A nanobody against a Zn-ribbon OB-fold protein from Blastomonas

The starting design is a 118-residue nanobody lying against several strands of its target, a Zn-ribbon domain-containing OB-fold protein from an unclassified Blastomonas. Every structure and effect on binding described here is computed, and none is measured.

Target: MSAFQKALELGRIDLPCCNGCGRFHAPARLACPHCGATALQNRELRTTGTVLATTRVYRAPDEYHRSLVPYTLVLVAMDDDVILMGHTPEDAAIGDRLAAAPSGSQGAWHVQFRSLNDD

Starting binder: QVQLVESGGGLVQAGGSLRLSCAASGSSLSLYLMGWYRQAPGKQRDFLAVIYSYGNTVYADSVKGRFTISRDNAKNTAYLQMNSLKVEDTAVYYCAALERRRRTQFYWGQGTQVTVSS

Computed backbone of the complex, before any changes:
């Protein structure tokens, strides 16, 4: 199980972050794609971002996703300058502000996005 | 605050190539995440590609390997190189910019028509 998946199970969204320049990246790499430094550490990502793309999924790719359809996939430009894909149960439009949180069970964890209005 | 003007659209035969340009004014492109979208008649606007000021890119699966997004901050311009064009690529193509610092304002160009004939 990847470090990303382990963090999701613990209620966090972690991504690789460069100790040299402070920037996040995905996917995980041996060196920072921004500055070339090799001192990298997984850090908790800020949860807010802006929607770049949406698509509605009506046909599930596997048994886990059959219980989720229909659902909306979103591609989100996170405030920490990294792009993250996730699901939303809400209607979402390009330009919307959403917050990410782990969602799932039994080792099938994903990122779910929801509007910022709910505390 | 930033104004975006697309150019380079037109008629091209299937299998051909076309390069779109997105000239920005009123603000430096280095402050923005730049993207390309397209919209065919009667359809929603589709994401194609995005590029950070530092060069990181993400592509929609439908265009990966055929389209390349790039930027030239010195010219304040973003580009979309489109190769191996198909009739289904026919659409109005839009440039988009998202402010990196505030991340609350999404800016659009007026669009440029691309028509791919068989």
């Amino acid at each position: 199980m990847s470090a990303f998946q382990k963090a999701l199970e613990l209620g966090r969204i972690d991504l690789p972050c460069c100790n040299g320049c402070g920037r996040f990246h995905a996917p995980a790499r041996l060196a920072c794609p921004h500055c070339g430094a090799t001192a990298l550490q997984n850090r908790e990502l800020r949860t807010t971002g802006t929607v770049l793309a949406t698509t509605r999924v009506y046909r599930a790719p596997d048994e886990y996703h059959r219980s989720l359809v229909p659902y909306t996939l979103v591609l989100v430009a996170m405030d920490d300058d990294v792009i993250l894909m996730g699901h939303t149960p809400e209607d979402a439009a390009i330009g919307d502000r959403l917050a990410a949180a782990p969602s799932g069970s039994q080792g099938a964890w994903h990122v779910q996005f929801r509007s910022l209005n709910d505390d | 605050q930033v104004q975006l003007v697309e150019s380079g659209g037109g008629l091209v035969q299937a299998g051909g190539s076309l390069r779109l340009s997105c000239a920005a004014s009123g603000s430096s492109l280095s402050l923005y995440l730049m993207g390309w979208y397209r919209q065919a008649p009667g359809k929603q606007r589709d994401f194609l590609a995005v590029i950070y000021s530092y060069g990181n890119t993400v592509y929609a699966d439908s265009v990966k390997g055929r389209f390349t997004i790039s930027r030239d901050n010195a010219k304040n311009t973003a580009y979309l190189q489109m190769n191996s064009l198909k009739v289904e690529d026919t659409a109005v193509y839009y440039c988009a910019a998202l402010e990196r610092r505030r991340r609350t304002q999404f800016y659009w160009g007026q669009g440029t028509q691309v028509t791919v004939s068989s």

Numbering is sequential along each chain and follows no antibody scheme. The binder's framework residues Tyr37, Phe47 and Trp108 cover a hydrophobic patch formed by target Leu52, Ala53, Leu75 and Ile94. CDR1 touches target Leu52, CDR2 lies over target Asp81 to Ile83, and CDR3 reaches target Thr50, Gly95, Asp79 and Asp81.

(1) The first mutant changes tyrosine 52 to tryptophan and arginine 100 to lysine. In CDR2, Tyr52 lies on target Asp81 to Ile83 and hydrogen-bonds to the backbone there, while Arg100 in CDR3 forms a salt bridge with Asp81. Introducing these swaps leaves predicted affinity about level. Trp52 hydrogen-bonds to target Asp81 and still covers Ile83, but Lys100 finds no lasting partner. The original polar bonds appear replaceable.

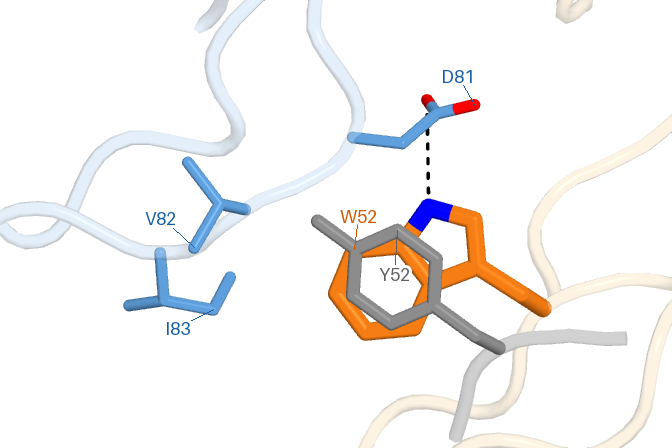
Tyrosine 52 to tryptophan beside target Asp81, Val82 and Ile83, with the old side chain gray, the new one orange and the target blue. The close-ups each come from a single predicted structure, whose polar contacts are dashed; the discussion ignores those that don't recur across predictions.

(2) Three CDR3 swaps follow: leucine 98 to arginine, arginine 103 to tryptophan and phenylalanine 106 to tyrosine. All three original residues touch target Thr50; Arg103 also pairs with target Asp81, and Phe106 covers target Leu52, Ile94 and Gly95. The combination is a large loss for predicted binding. No reliable pose emerges, so contacts cannot explain it, although adding polarity at nonpolar sites while removing a salt bridge is plausibly costly.

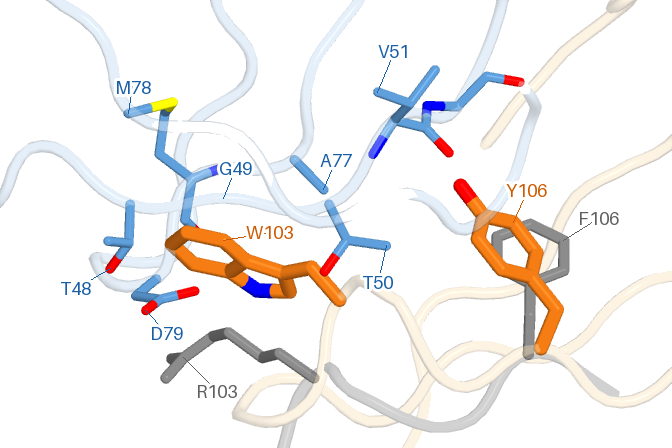
Arginine 103 to tryptophan and phenylalanine 106 to tyrosine, overlaid on the earlier pose near target Thr50, Leu52 and Asp79.

(3) This mutant takes leucine 33 to isoleucine, tyrosine 54 to methionine and phenylalanine 106 to proline. The old residues rest on target Leu52, Arg23 and the patch from Thr50 to Gly95, respectively. Modelled affinity decreases relative to the best design so far. The binder shifts, and although Met54 retains target Arg23, Ile33 leaves target Leu52 and Pro106 reaches only Ile94 and Gly95. Thinner hydrophobic cover is a likely cause.

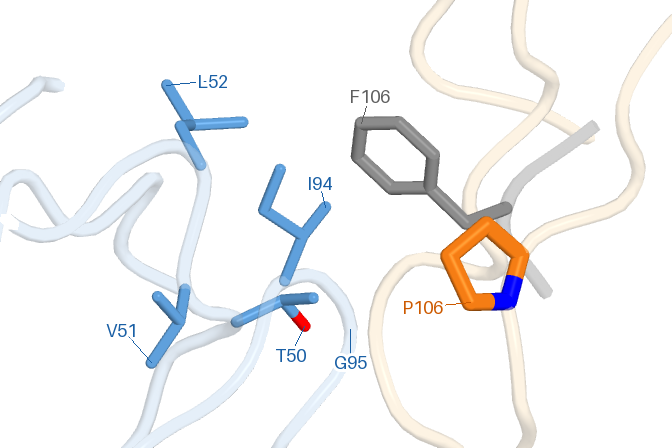
Phenylalanine 106 to proline beside target Thr50, Leu52, Ile94 and Gly95.

(4) In CDR2, the swaps are asparagine 56 to aspartate and valine 58 to aspartate. Asn56 grazes target His34, and Val58 sits against target Ile83. Binding afterwards is predicted to be weaker. Asp56 remains peripheral, while Asp58 holds a carboxylate against the nonpolar Ile83, where shedding water probably goes unrewarded.

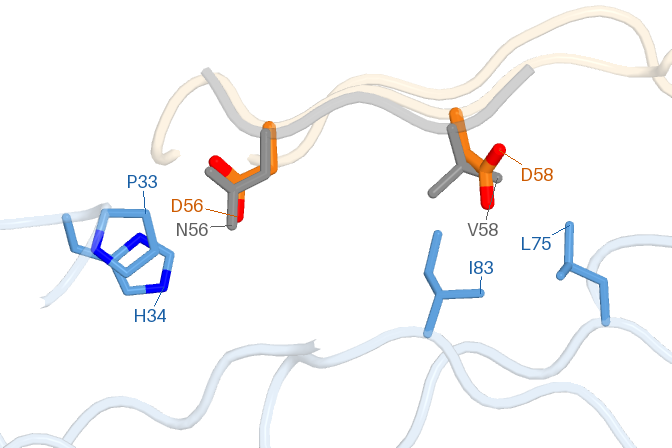
Asparagine 56 and valine 58, each to aspartate, with target Pro33, His34, Leu75 and Ile83.

(5) The binder is changed by tyrosine 54 to proline, at its contact with target Arg23, and asparagine 56 to aspartate, near target His34. What follows for computed binding is little net effect. Neither new residue keeps a regular contact, suggesting that this edge contributes little as it stands and that Asp58 was the costlier swap in mutant 4.

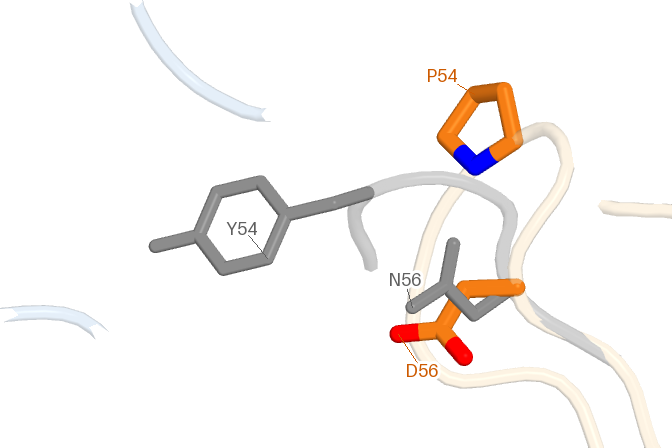
Tyrosine 54 to proline and asparagine 56 to aspartate, with the old binder overlaid on the new pose and no target residue near enough to draw.

(6) Two aromatic residues change: tyrosine 52 to phenylalanine, over target Asp81 to Ile83, and phenylalanine 106 to tryptophan, over target Leu52 and Ile94. Introducing the pair lowers predicted affinity. Phe52 lacks the hydroxyl and loses the backbone hydrogen bonds, while Trp106 touches target Thr50 and Gly95 but misses Leu52 and Ile94. The larger ring may fit poorly, though either swap could be responsible.

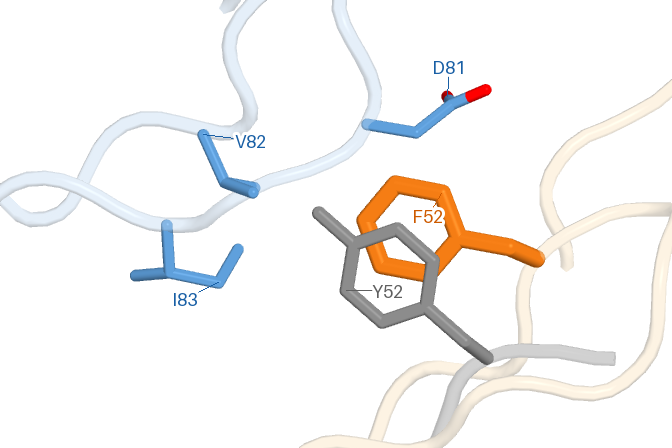
Tyrosine 52 to phenylalanine beside target Asp81, Val82 and Ile83.

(7) Next come tyrosine 52 to tryptophan, tyrosine 54 to isoleucine and leucine 98 to phenylalanine, at the contacts with target Asp81 to Ile83, Arg23 and Thr50, respectively. Together they are a large loss for modelled binding. The complex has no dependable pose to interpret. Since Trp52 and a different swap at 54 were tolerated earlier, suspicion falls on Phe98.

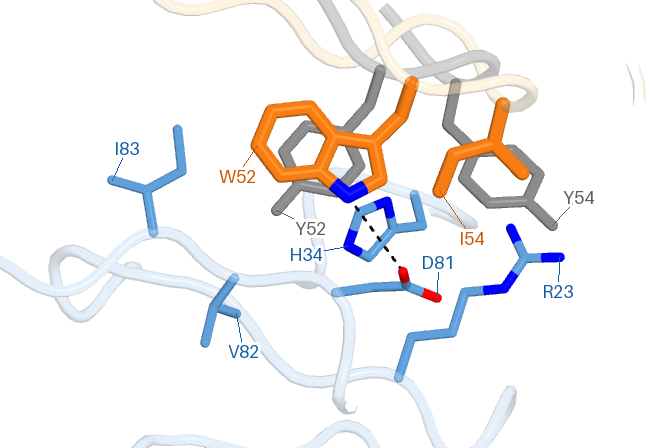
Tyrosine 52 to tryptophan and tyrosine 54 to isoleucine near target Arg23, His34 and Asp81 to Ile83.

(8) This mutant carries leucine 33 to isoleucine, valine 58 to alanine and phenylalanine 106 to leucine, at residues covering target Leu52, Ile83 and Ile94. Predicted affinity falls below that of the best design so far. All three replacements only brush the target. Two are smaller and the third branches differently, so looser packing is the likely explanation.

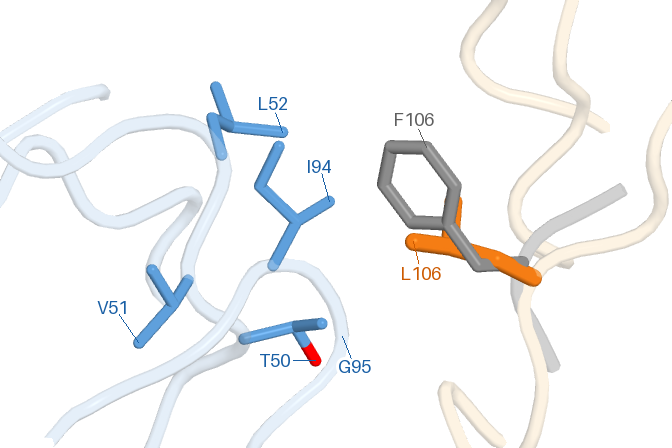
Phenylalanine 106 to leucine beside target Thr50, Leu52, Ile94 and Gly95.

(9) Here the swaps are tyrosine 52 to methionine, asparagine 56 to aspartate and arginine 103 to lysine. Tyr52 bonds to the target backbone at Val82 and Ile83, Asn56 skims target His34, and Arg103 meets target Thr50, Asp79 and Asp81. Binding is predicted to be stronger, and this mutant becomes the best design so far. Met52 packs against target Asp81 and Ile83 without hydrogen bonds, and Asp56 now forms a salt bridge with target Arg29. Lys103 keeps arginine's contacts, adds target Ala77 and Met78, and hydrogen-bonds to the Met78 backbone. Its slimmer tip may fit better, but no swap is isolated, and Asp56 brought no evident gain earlier.

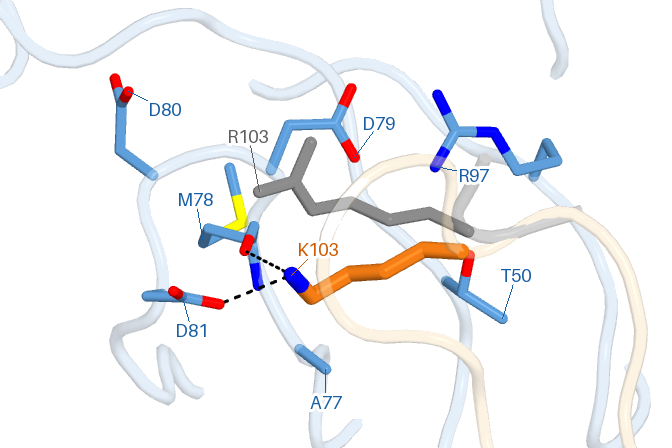
Arginine 103 to lysine among target Thr50, Ala77, Met78, Asp79 and Asp81.

(10) With those three swaps carried forward, the binder receives leucine 33 to phenylalanine, tyrosine 54 to phenylalanine and leucine 98 to glutamine. Leu33 now just reaches target Ala77, Tyr54 touches target His34 and bonds to the Asp81 backbone, and Leu98 rests on target Thr50. Predicted binding is impaired. Phe33 gains target Thr50, Leu52 and Ala77, and Gln98 hydrogen-bonds to Thr50, but binder Lys103 loses its Thr50 bond and its packing on Ala77 and Met78. The new contacts seem to come at the lysine's expense.

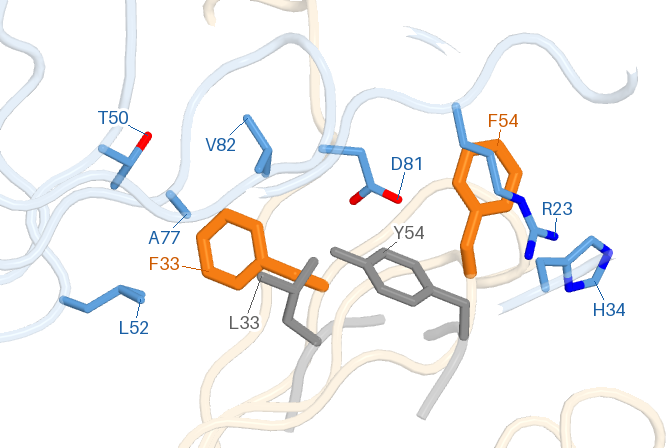
Leucine 33 and tyrosine 54, each to phenylalanine, with target Arg23, Thr50, Leu52, Ala77 and Asp81.

(11) The next mutant pairs tyrosine 54 to phenylalanine, at target His34 and Asp81, with leucine 98 to isoleucine, at target Thr50. Introducing them lowers computed affinity. Phe54 cannot make the hydroxyl's bond, Ile98 leaves Thr50, and binder Lys103 loses the same contacts as before. Leucine's particular shape may help to seat CDR3, although the missing hydroxyl could also matter.

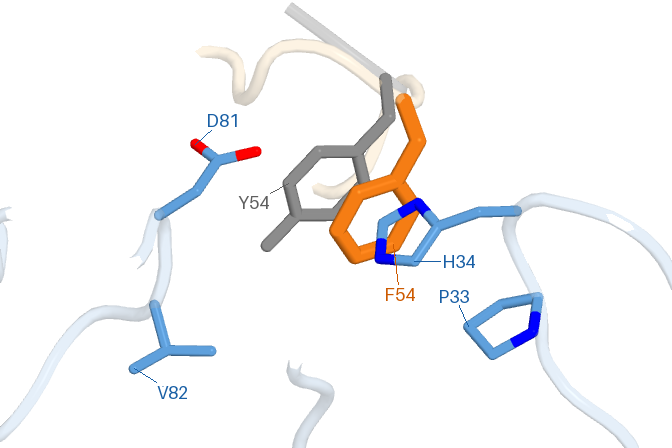
Tyrosine 54 to phenylalanine beside target Pro33, His34 and Asp81.

(12) The swaps are valine 50 to leucine, serine 53 to phenylalanine and leucine 98 to glycine. Binder Val50 lies on target Leu52, Ser53 grazes target Asp81, and Leu98 covers target Thr50. The set is a large loss for predicted binding. Leu50 and Phe53 gain no partners, Gly98 has no side chain to pack, and binder Tyr54 and Lys103 each lose a hydrogen bond. Both loops are probably seated less well.

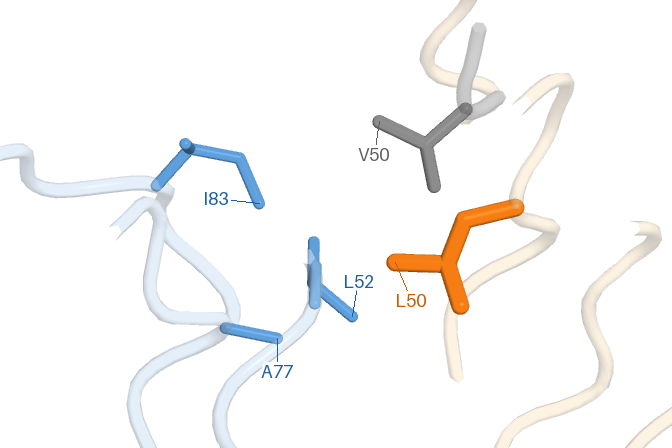
Valine 50 to leucine beside target Leu52, Ala77 and Ile83.

(13) This mutant combines leucine 33 to threonine, near target Ala77, with leucine 98 to phenylalanine, on target Thr50. Modelled affinity drops far below that of the best design so far. Thr33 hardly meets the target, while Phe98 spreads onto target Ala77, and binder Lys103 again loses its Thr50 bond and its packing on Ala77 and Met78. The ring may crowd CDR3, which would also fit mutant 7.

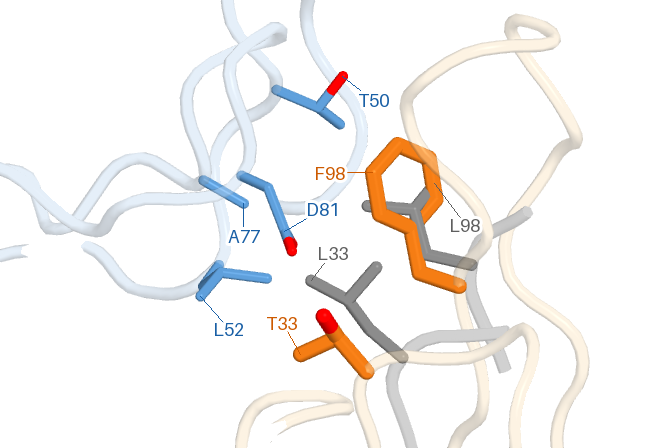
Leucine 98 to phenylalanine and leucine 33 to threonine near target Thr50, Leu52, Ala77 and Asp81.

(14) Serine 53 to threonine and tyrosine 54 to valine, both beside target Asp81, accompany phenylalanine 106 to leucine, on the patch around target Ile94. Predicted binding afterwards is about the same. Thr53 hydrogen-bonds to Asp81, Val54 touches target Arg23 and His34, and Leu106 keeps only Ile94. The new bond may offset lost packing; in any case, neither aromatic ring is indispensable.

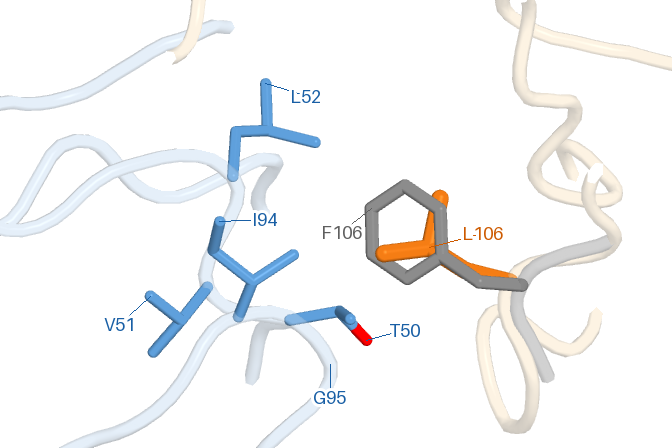
Phenylalanine 106 to leucine, shown with target Thr50, Leu52, Ile94 and Gly95.

(15) The binder is changed by methionine 52 to phenylalanine, valine 58 to glutamine and phenylalanine 106 to isoleucine. Met52 covers target Asp81 and Ile83, Val58 covers target Leu75 and Ile83, and Phe106 spans target Thr50, Leu52, Ile94 and Gly95. Predicted binding is severely impaired. Phe52 adds target Ala77, but Gln58 loses Leu75 and Ile106 loses Thr50 and Leu52, while binder Tyr54 and Leu98 also give up contacts. Eroding two hydrophobic sites at once probably contributes.

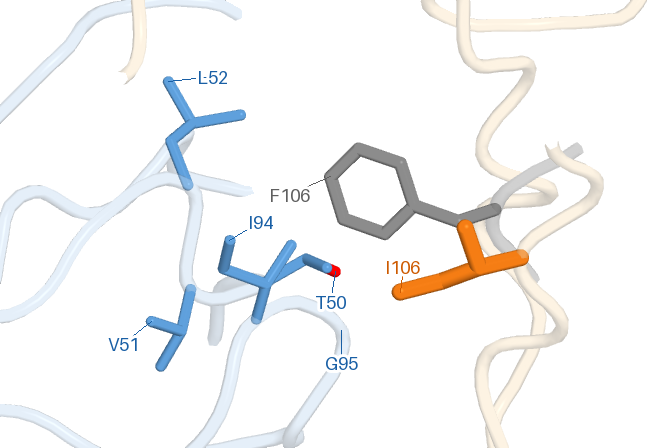
Phenylalanine 106 to isoleucine beside target Thr50, Leu52, Ile94 and Gly95.

(16) This mutant takes serine 53 to threonine and arginine 102 to aspartate. Ser53 lightly touches target Asp81, and Arg102 in CDR3 brushes target Asp79 and Arg97. Introducing the pair raises predicted affinity, and both swaps are kept. Thr53 only skims target Arg23 and Asp81, Asp102 makes no persistent contact, and binder Arg100 trades its salt bridge with Asp81 for packing. The contacts do not explain the gain, though less positive charge near target Arg97 might help.

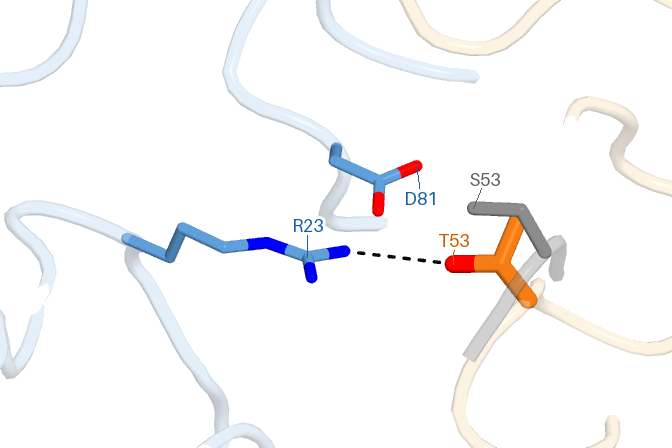
Serine 53 to threonine beside target Arg23 and Asp81.

Mutant 16 is the best design overall, with a confidently modelled interface and predicted binding far above that of the start. It carries Met52, Thr53, Asp56, Asp102 and Lys103.

Final binder: QVQLVESGGGLVQAGGSLRLSCAASGSSLSLYLMGWYRQAPGKQRDFLAVIMTYGDTVYADSVKGRFTISRDNAKNTAYLQMNSLKVEDTAVYYCAALERRDKTQFYWGQGTQVTVSS

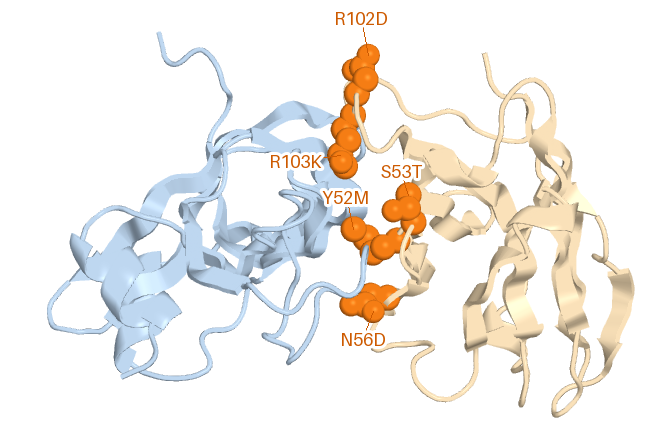
The final complex, with the target pale blue, the binder pale orange and the side chains that differ from the start as orange spheres.

The predictions favor close hydrophobic cover of the target's strands. Binder Tyr37, Phe47, Val50, Phe106 and Trp108 enclose target Leu52 and Ile94, although the framework residues were never varied. Binder Met52 and Val58 cover target Ile83, and Leu98 rests on target Thr50. Every mutant altering position 33, 58 or 98 fares worse, always alongside other swaps. Phenylalanine gives the broadest cover at 106, where leucine is tolerated in one combination.

Around this core, the predictions favor a lysine at binder position 103 that reaches target Asp81 and the Met78 backbone, and an aspartate at 56 facing target Arg29. Threonine at 53 and aspartate at 102 are favored as a pair, while 54 accepts varied side chains in some settings. The modelled outcomes argue against polar or smaller residues at 58, any of the tested replacements for Leu98, and added bulk that gains contacts while displacing Lys103.